# Substitutions in a nanobody against a nucleotidyl transferase domain

The target is a polymerase nucleotidyl transferase domain-containing protein from the Terrabacteria group.

Target sequence: MTKAETETVKQLAIALPMNAIQSFCQRWQIAELSVFGSILRDDFNAESDVDFLYALKTNTRWRLSDLIDAEEELEKMLSRKVDLVGKTTIEQSHNWLRKQNILSSAKVIYEDE

Starting nanobody, numbered sequentially rather than by an antibody scheme: EVQLVESGGGLVQPGRSLTLSCAASGFTIDDYYMGWYRQAPGKQRELVAAILFRNIDYADSVKGRFTISRDNAKNSIYLQMNSLRPEDTALYYCARGQGLFSTRLGVWGQGTQVTVSS

Folding the sequences together gives this model.
Amino acid sequence: MTKAETETVKQLAIALPMNAIQSFCQRWQIAELSVFGSILRDDFNAESDVDFLYALKTNTRWRLSDLIDAEEELEKMLSRKVDLVGKTTIEQSHNWLRKQNILSSAKVIYEDE
Amino acid sequence: EVQLVESGGGLVQPGRSLTLSCAASGFTIDDYYMGWYRQAPGKQRELVAAILFRNIDYADSVKGRFTISRDNAKNSIYLQMNSLRPEDTALYYCARGQGLFSTRLGVWGQGTQVTVSS
Repeated sequence: MTKAETETVKQLAIALPMNAIQSFCQRWQIAELSVFGSILRDDFNAESDVDFLYALKTNTRWRLSDLIDAEEELEKMLSRKVDLVGKTTIEQSHNWLRKQNILSSAKVIYEDE
Repeated sequence: EVQLVESGGGLVQPGRSLTLSCAASGFTIDDYYMGWYRQAPGKQRELVAAILFRNIDYADSVKGRFTISRDNAKNSIYLQMNSLRPEDTALYYCARGQGLFSTRLGVWGQGTQVTVSS
């Protein structure tokens, strides 16, 4: 098991299908994928969404329709509602406290070489 | 309380232009996915245009004719509709994502009617 997979199992409220997530990231040209929000906390339950933070590879661009399609694929993979949020999108926010809370708390579960 | 109020609809002739406005209250629009959707009689509601920060998408049927814009100072989004056609006749809704940065819709306005007829 990779270091990231081991930490993910130990620190998350649910186990994630890491082989499927790796394939997803490669197909969508994601350089880094993290989780944040309730999946990292004790209040996560069966009705909780899974929140992901992504960064794309250099020179990769998504339309908003691509983001929606990728989000739906993760929802099917996990059988849960998913929010898939761009790191560069959050960095455009002027809401400093919320931006800082998300970026500082996110846990990386996938990185490209 | 969170509200979206559309305005600017009306009856116009084909080939003319119209600007729709959506005023938001109870939240600031800056970090939200916002969009215009439309529903013609007997049809399902469909995306017209969406915006999140600098990312914008349009339905293929309106590309080159419609422009979405956002004015954070007025807490509003707009839809400039040029070269209107009868098939653009619909009730136009403003919508917001259910949470910050989320593309899943959670808040809707009441709609403004656009009728394009000769």

Every structure and outcome here comes from comparing computed models of the complex, and none is measured.

1. Could F53P give the binder a tighter predicted hold, given that Phe53 in its CDR2 rests against the target's Thr89, Gln92 and Ser93? No, the modelled hold is far looser, and the starting design remains the baseline. The mutant cannot be placed on the target reliably, so its contacts are unknown. Proline removes the aromatic ring and restricts the backbone, and either change could be responsible.

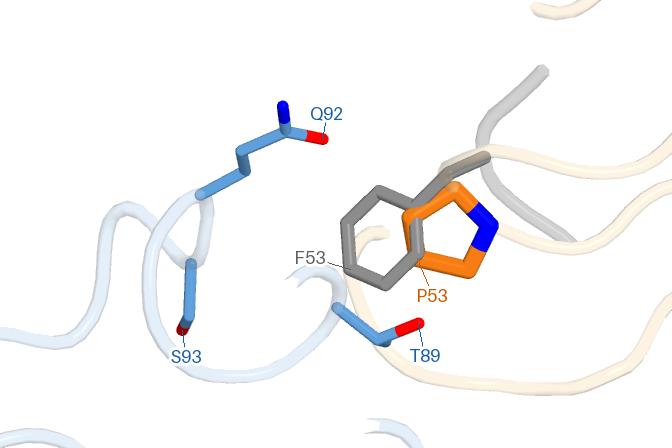
F53P is shown with the old side chain in gray, the new one in orange, and the target's Thr89, Gln92 and Ser93 in blue. The close-ups each come from a single predicted structure, whose polar contacts are dashed; only those that persist from model to model count as bonds in the text.

2. Ile51, also in CDR2, only grazes the target's Leu64. If I51L were the only difference from the baseline, would predicted binding remain the same? Yes, about the same, and Ile51 stays. Leucine makes an equally marginal contact, so rearranging the branches of this side chain probably changes little that the target encounters.

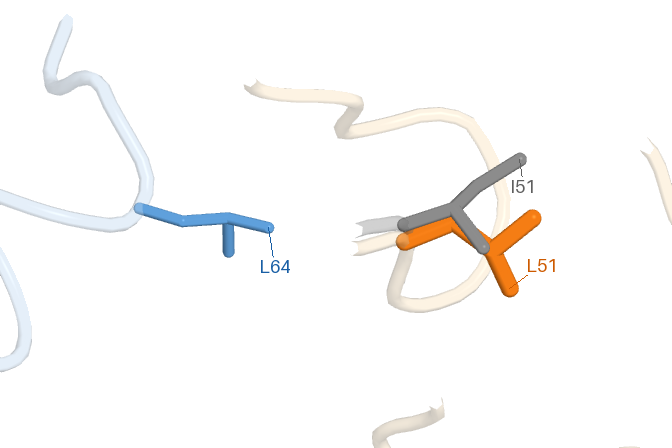
I51L is shown with the target's Leu64.

3. Would S102I likely compromise the modelled hold, since Ser102 in CDR3 forms a hydrogen bond with the target's Asp83? Probably not: the predicted hold hardly moves, and Ser102 is retained. Isoleucine has no hydroxyl to offer, but it lies against Asp83, and that contact may make up for the missing bond.

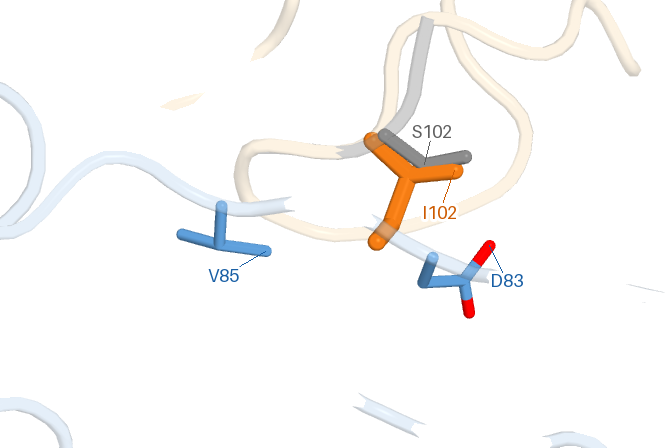
S102I is shown beside the target's Asp83 and Val85.

4. Does I56V, which shortens a CDR2 side chain that just brushes the target's Leu64, tend to improve or spoil predicted binding? It seems to do neither, so the baseline is unchanged. Valine brushes Leu64 too, which suggests that the extra carbon of isoleucine adds little to the interface.

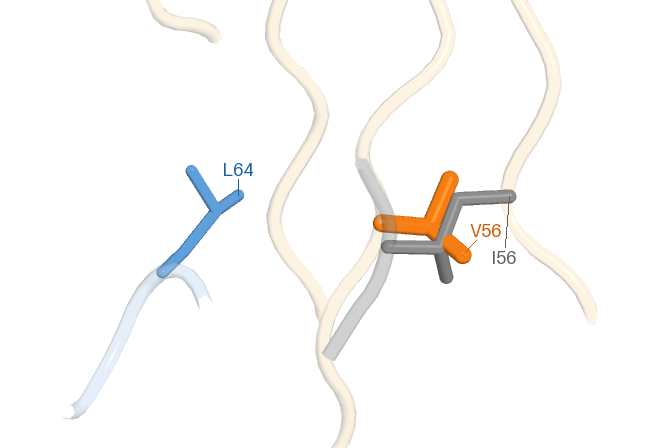
I56V is shown with the target's Leu64.

5. Gln98 in CDR3 scarcely reaches the target's Asp49. How does the Q98H mutant compare with the baseline? It is predicted to bind far more tightly and becomes the new baseline. Histidine also makes only a glancing contact with Asp49, while elsewhere the binder's Asp31 gains a salt bridge to the target's Arg98. The ring may help settle the loop, but these contacts do not readily explain so large a gain.

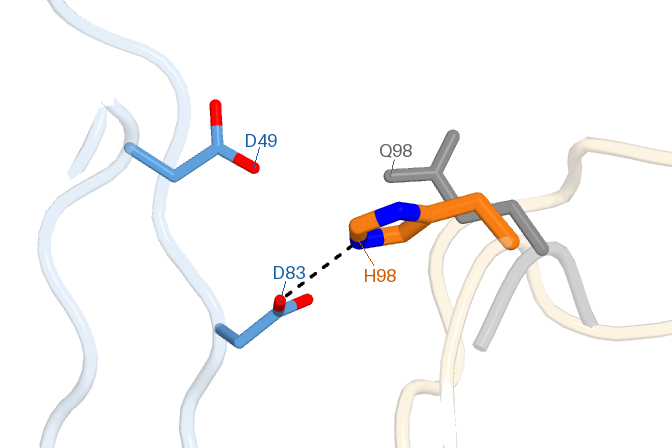
Q98H is shown with the target's Asp49 and Asp83.

6. Could L52F tighten the predicted hold, where Leu52 of CDR2 sits against the target's Leu64 and Thr89? No, the modelled hold stays similar, and Leu52 is kept. Phenylalanine touches the same pair. The target's Ile68 now meets the binder's Tyr33 instead of its Thr103, and the binder's Asp31 loses its salt bridge. The site appears to accept a larger hydrophobic group without rewarding it.

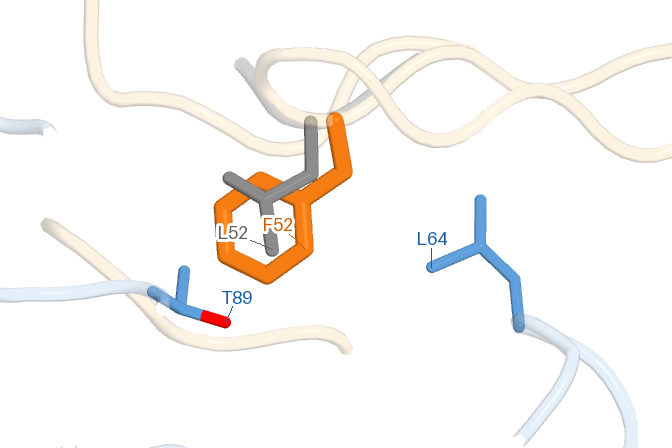
L52F is shown beside the target's Leu64 and Thr89.

7. The binder's Tyr58 lies at the very edge of contact with the target's Arg63. If Y58R were the only change, would predicted binding remain the same? No, it is expected to decrease, and the substitution is dropped. Arg58 finds no lasting partner. The binder's Asp57 loses its salt bridge to the target's Arg63 and its hydrogen bond to the backbone of Ser65, and the binder's Asn55 leaves the target's Leu64. A positive charge near Arg63 may push this stretch of CDR2 away.

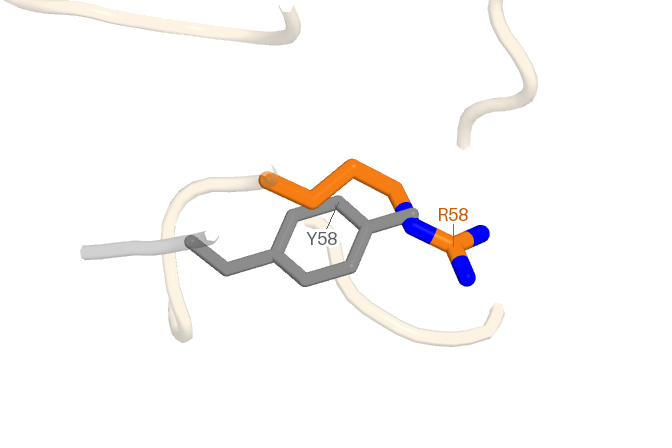
Y58R is shown with no target residue near enough to be drawn.

8. Would N55D likely weaken the modelled hold, with Asn55 of CDR2 lying against the target's Leu64? That is unlikely: the hold is predicted to tighten, and N55D joins the baseline. Aspartate keeps the Leu64 contact, and the backbone of the binder's Tyr58 gains a hydrogen bond to the target's Arg63, although the binder's Asp31 loses its salt bridge. Extra negative charge may suit a loop that faces Arg63, even without a direct ion pair from Asp55.

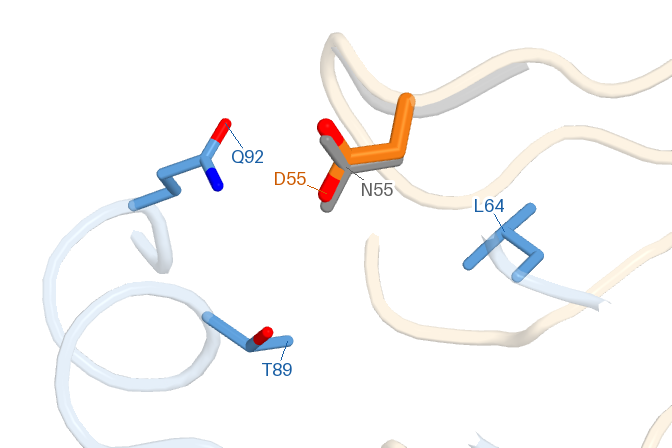
N55D is shown with the target's Leu64, Thr89 and Gln92.

9. F53Y adds a hydroxyl to the binder's ring that covers the target's Thr89, Gln92 and Ser93. Does that tend to help or harm predicted binding? Apparently neither, and Phe53 stays. Tyrosine covers the same residues while other contacts shift. The binder's Asp31 regains its salt bridge, and its Asp55 trades the target's Leu64 for a hydrogen bond to Thr89. The binder's Thr103 reaches Leu64, and its Asp57 loses its bonds to the target's Ser65. With the ring preserved, these gains and losses seem to cancel.

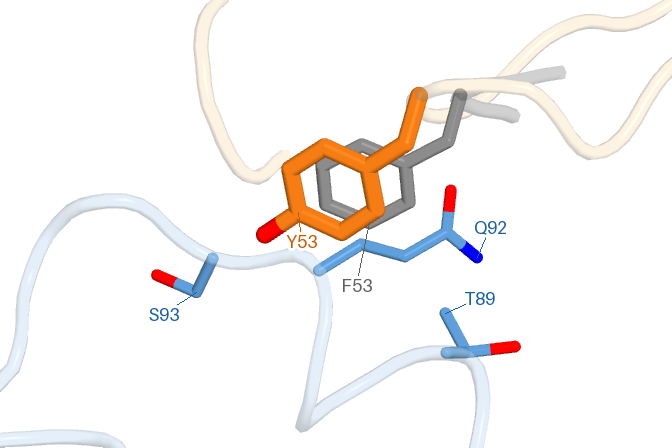
F53Y is shown beside the target's Thr89, Gln92 and Ser93.

10. Arg104 in CDR3 forms salt bridges with the target's Asp49, Glu75 and Asp83, lies along Lys81 and Val82, and donates a hydrogen bond to the Val82 backbone. How does R104Y fare against the baseline? It is predicted to bind far more weakly and is discarded. Tyrosine engages only Lys81, through packing and a hydrogen bond. The likely reason is that a neutral ring cannot replace a positive guanidinium group surrounded by carboxylates.

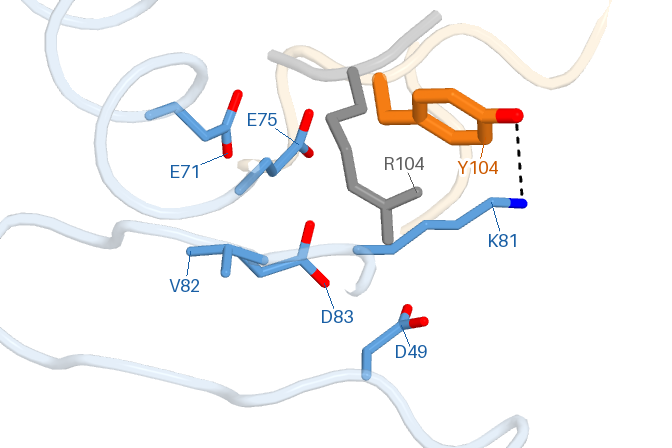
R104Y is shown among the target's Asp49, Glu71, Glu75, Lys81, Val82 and Asp83.

11. Could L52H give a firmer predicted grip, putting histidine where the binder's leucine meets the target's Leu64 and Thr89? No, the modelled grip is looser, so the baseline stands. His52 keeps Thr89 but loses Leu64, and the binder's Thr103 parts from the target's Ile68. Since phenylalanine is tolerated here, the difficulty is probably the polarity of histidine beside a hydrophobic residue, more than its size.

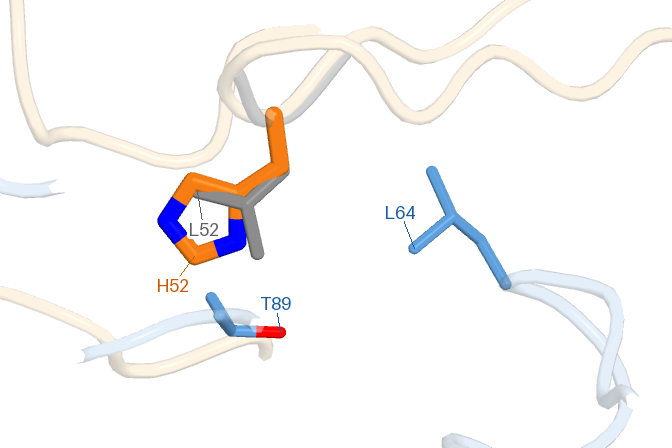
L52H is shown with the target's Leu64 and Thr89.

12. Gly99 in CDR3 has no consistent contact with the target. With G99R as the sole difference, would computed binding stay level? No, it is predicted to increase, and Arg99 enters the baseline. The new side chain forms salt bridges with the target's Asp51 and Asp83. Its length and charge probably let it use more of the acidic patch that the binder's Arg104 already engages.

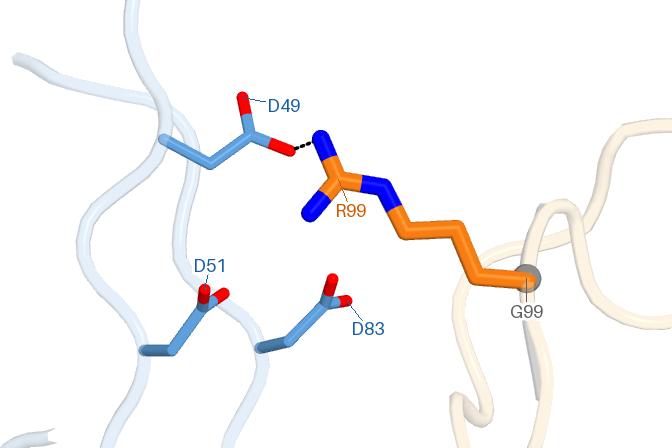
G99R is shown with the target's Asp49, Asp51 and Asp83.

13. Would S102K likely compromise the predicted hold, replacing the binder's serine that bonds to the target's Asp83? Yes, the modelled hold weakens, and Ser102 remains. Lysine forms salt bridges with the target's Asp51 and Asp83 and touches Val85. However, the binder's Arg99 loses those same bridges, and its Phe101 loses Val85. Lysine seems to compete with its neighbours for their partners, so its contacts come at their expense.

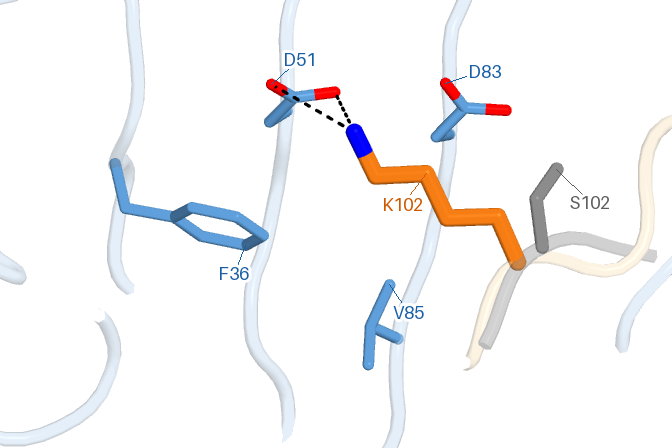
S102K is shown with the target's Phe36, Asp51, Asp83 and Val85.

14. The binder's Asp57 pairs with the target's Arg63, touches Leu64 and hydrogen bonds to Ser65, while the binder's Ser102 bonds to the target's Asp83. Does D57Y+S102L tend to improve or spoil predicted binding? It spoils it badly in the model, and neither substitution is kept. No dependable arrangement of the complex emerges. The earlier tolerance of isoleucine at position 102 casts suspicion on the loss of Asp57, but the two effects cannot be separated.

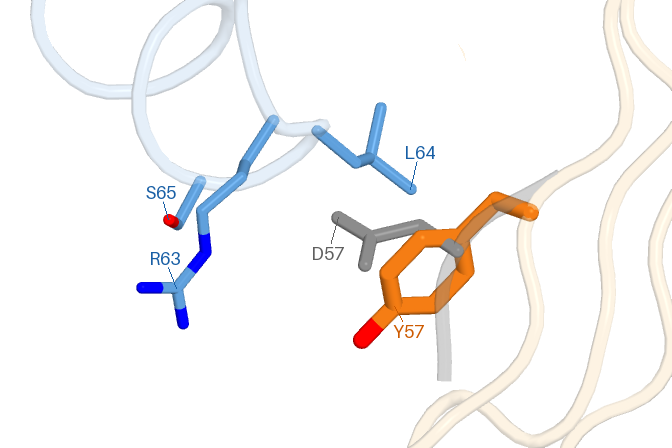
D57Y, from the D57Y+S102L mutant, is shown with the target's Arg63, Leu64 and Ser65.

15. In the current baseline, the binder's His98 rests on the target's Asp83 and forms a hydrogen bond with it. How does H98Q, a return to the starting residue, compare? It is predicted to bind more weakly, so His98 stays. Glutamine makes no persistent contact, and the binder's Arg104 loses both its packing and its backbone hydrogen bond at the target's Val82. This supports the idea that histidine helps position CDR3 against the acidic patch.

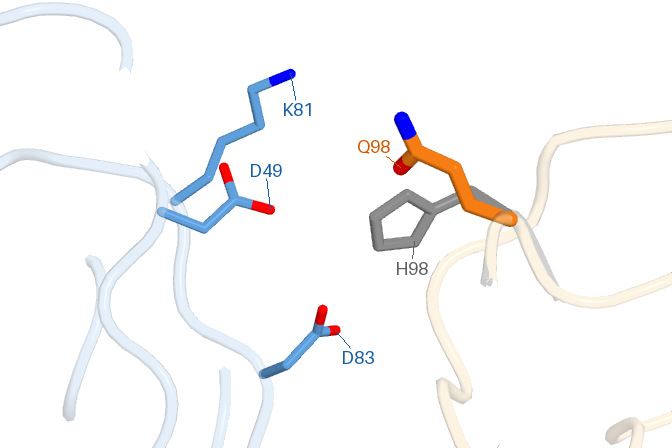
H98Q is shown with the target's Asp49, Lys81 and Asp83.

16. Tyr33 in CDR1 leans on the target's Leu64, and Leu100 in CDR3 on the target's Arg98. Could Y33F+L100P give a tighter predicted hold? Yes, the modelled hold is tighter, and both substitutions are carried forward. Phe33 only skims the target's Leu64 and Ile68, while Pro100 keeps the contact with Arg98. Proline may stiffen CDR3 in a useful shape, but the contacts do not explain the gain, and neither substitution can be credited alone.

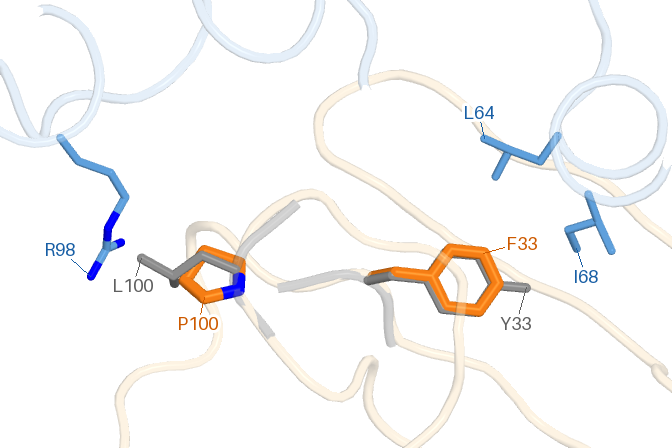
Y33F+L100P is shown with the target's Leu64, Ile68 and Arg98.

The best design overall carries Y33F+N55D+Q98H+G99R+L100P. Its interface is modelled with confidence, and it is predicted to bind far more tightly than the starting nanobody.

Final sequence: EVQLVESGGGLVQPGRSLTLSCAASGFTIDDYFMGWYRQAPGKQRELVAAILFRDIDYADSVKGRFTISRDNAKNSIYLQMNSLRPEDTALYYCARGHRPFSTRLGVWGQGTQVTVSS

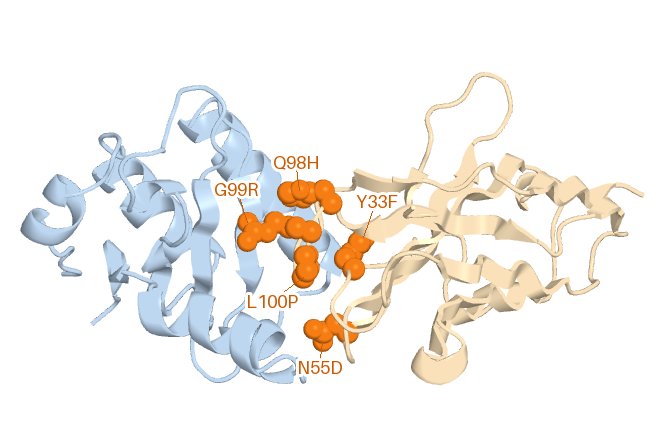
The final complex is shown with the target in pale blue, the binder in pale orange, and the side chains that differ from the start as orange spheres.

What, then, does this target want from a binder? The predictions favor well-placed positive charge in CDR3, facing the target's Asp49, Asp51, Glu75 and Asp83. Arginines at binder positions 99 and 104 supply it, supported by histidine at 98. Between the arginines, the binder's Phe101 meets the target's Val85, Ile90 and Ile102, and its Thr103 meets Leu67, Ile68 and Glu71, although no mutant tests either position.

In CDR2, the predictions favor a hydrophobic side chain at 52 against the target's Leu64, an aromatic ring at 53 over Thr89, Gln92 and Ser93, and aspartates at 55 and 57 near the target's Arg63 to Ser65 segment. Elsewhere in the binder, Phe33 and Pro100 are favored as a pair, while conservative changes at 51 and 56 make little difference.

The models disfavor proline at binder position 53, histidine at 52, arginine at 58, tyrosine at 104 and the combination D57Y+S102L. They also disfavor lysine at 102 alongside Arg99, which suggests that an added charge helps only when it leaves its neighbours their partners.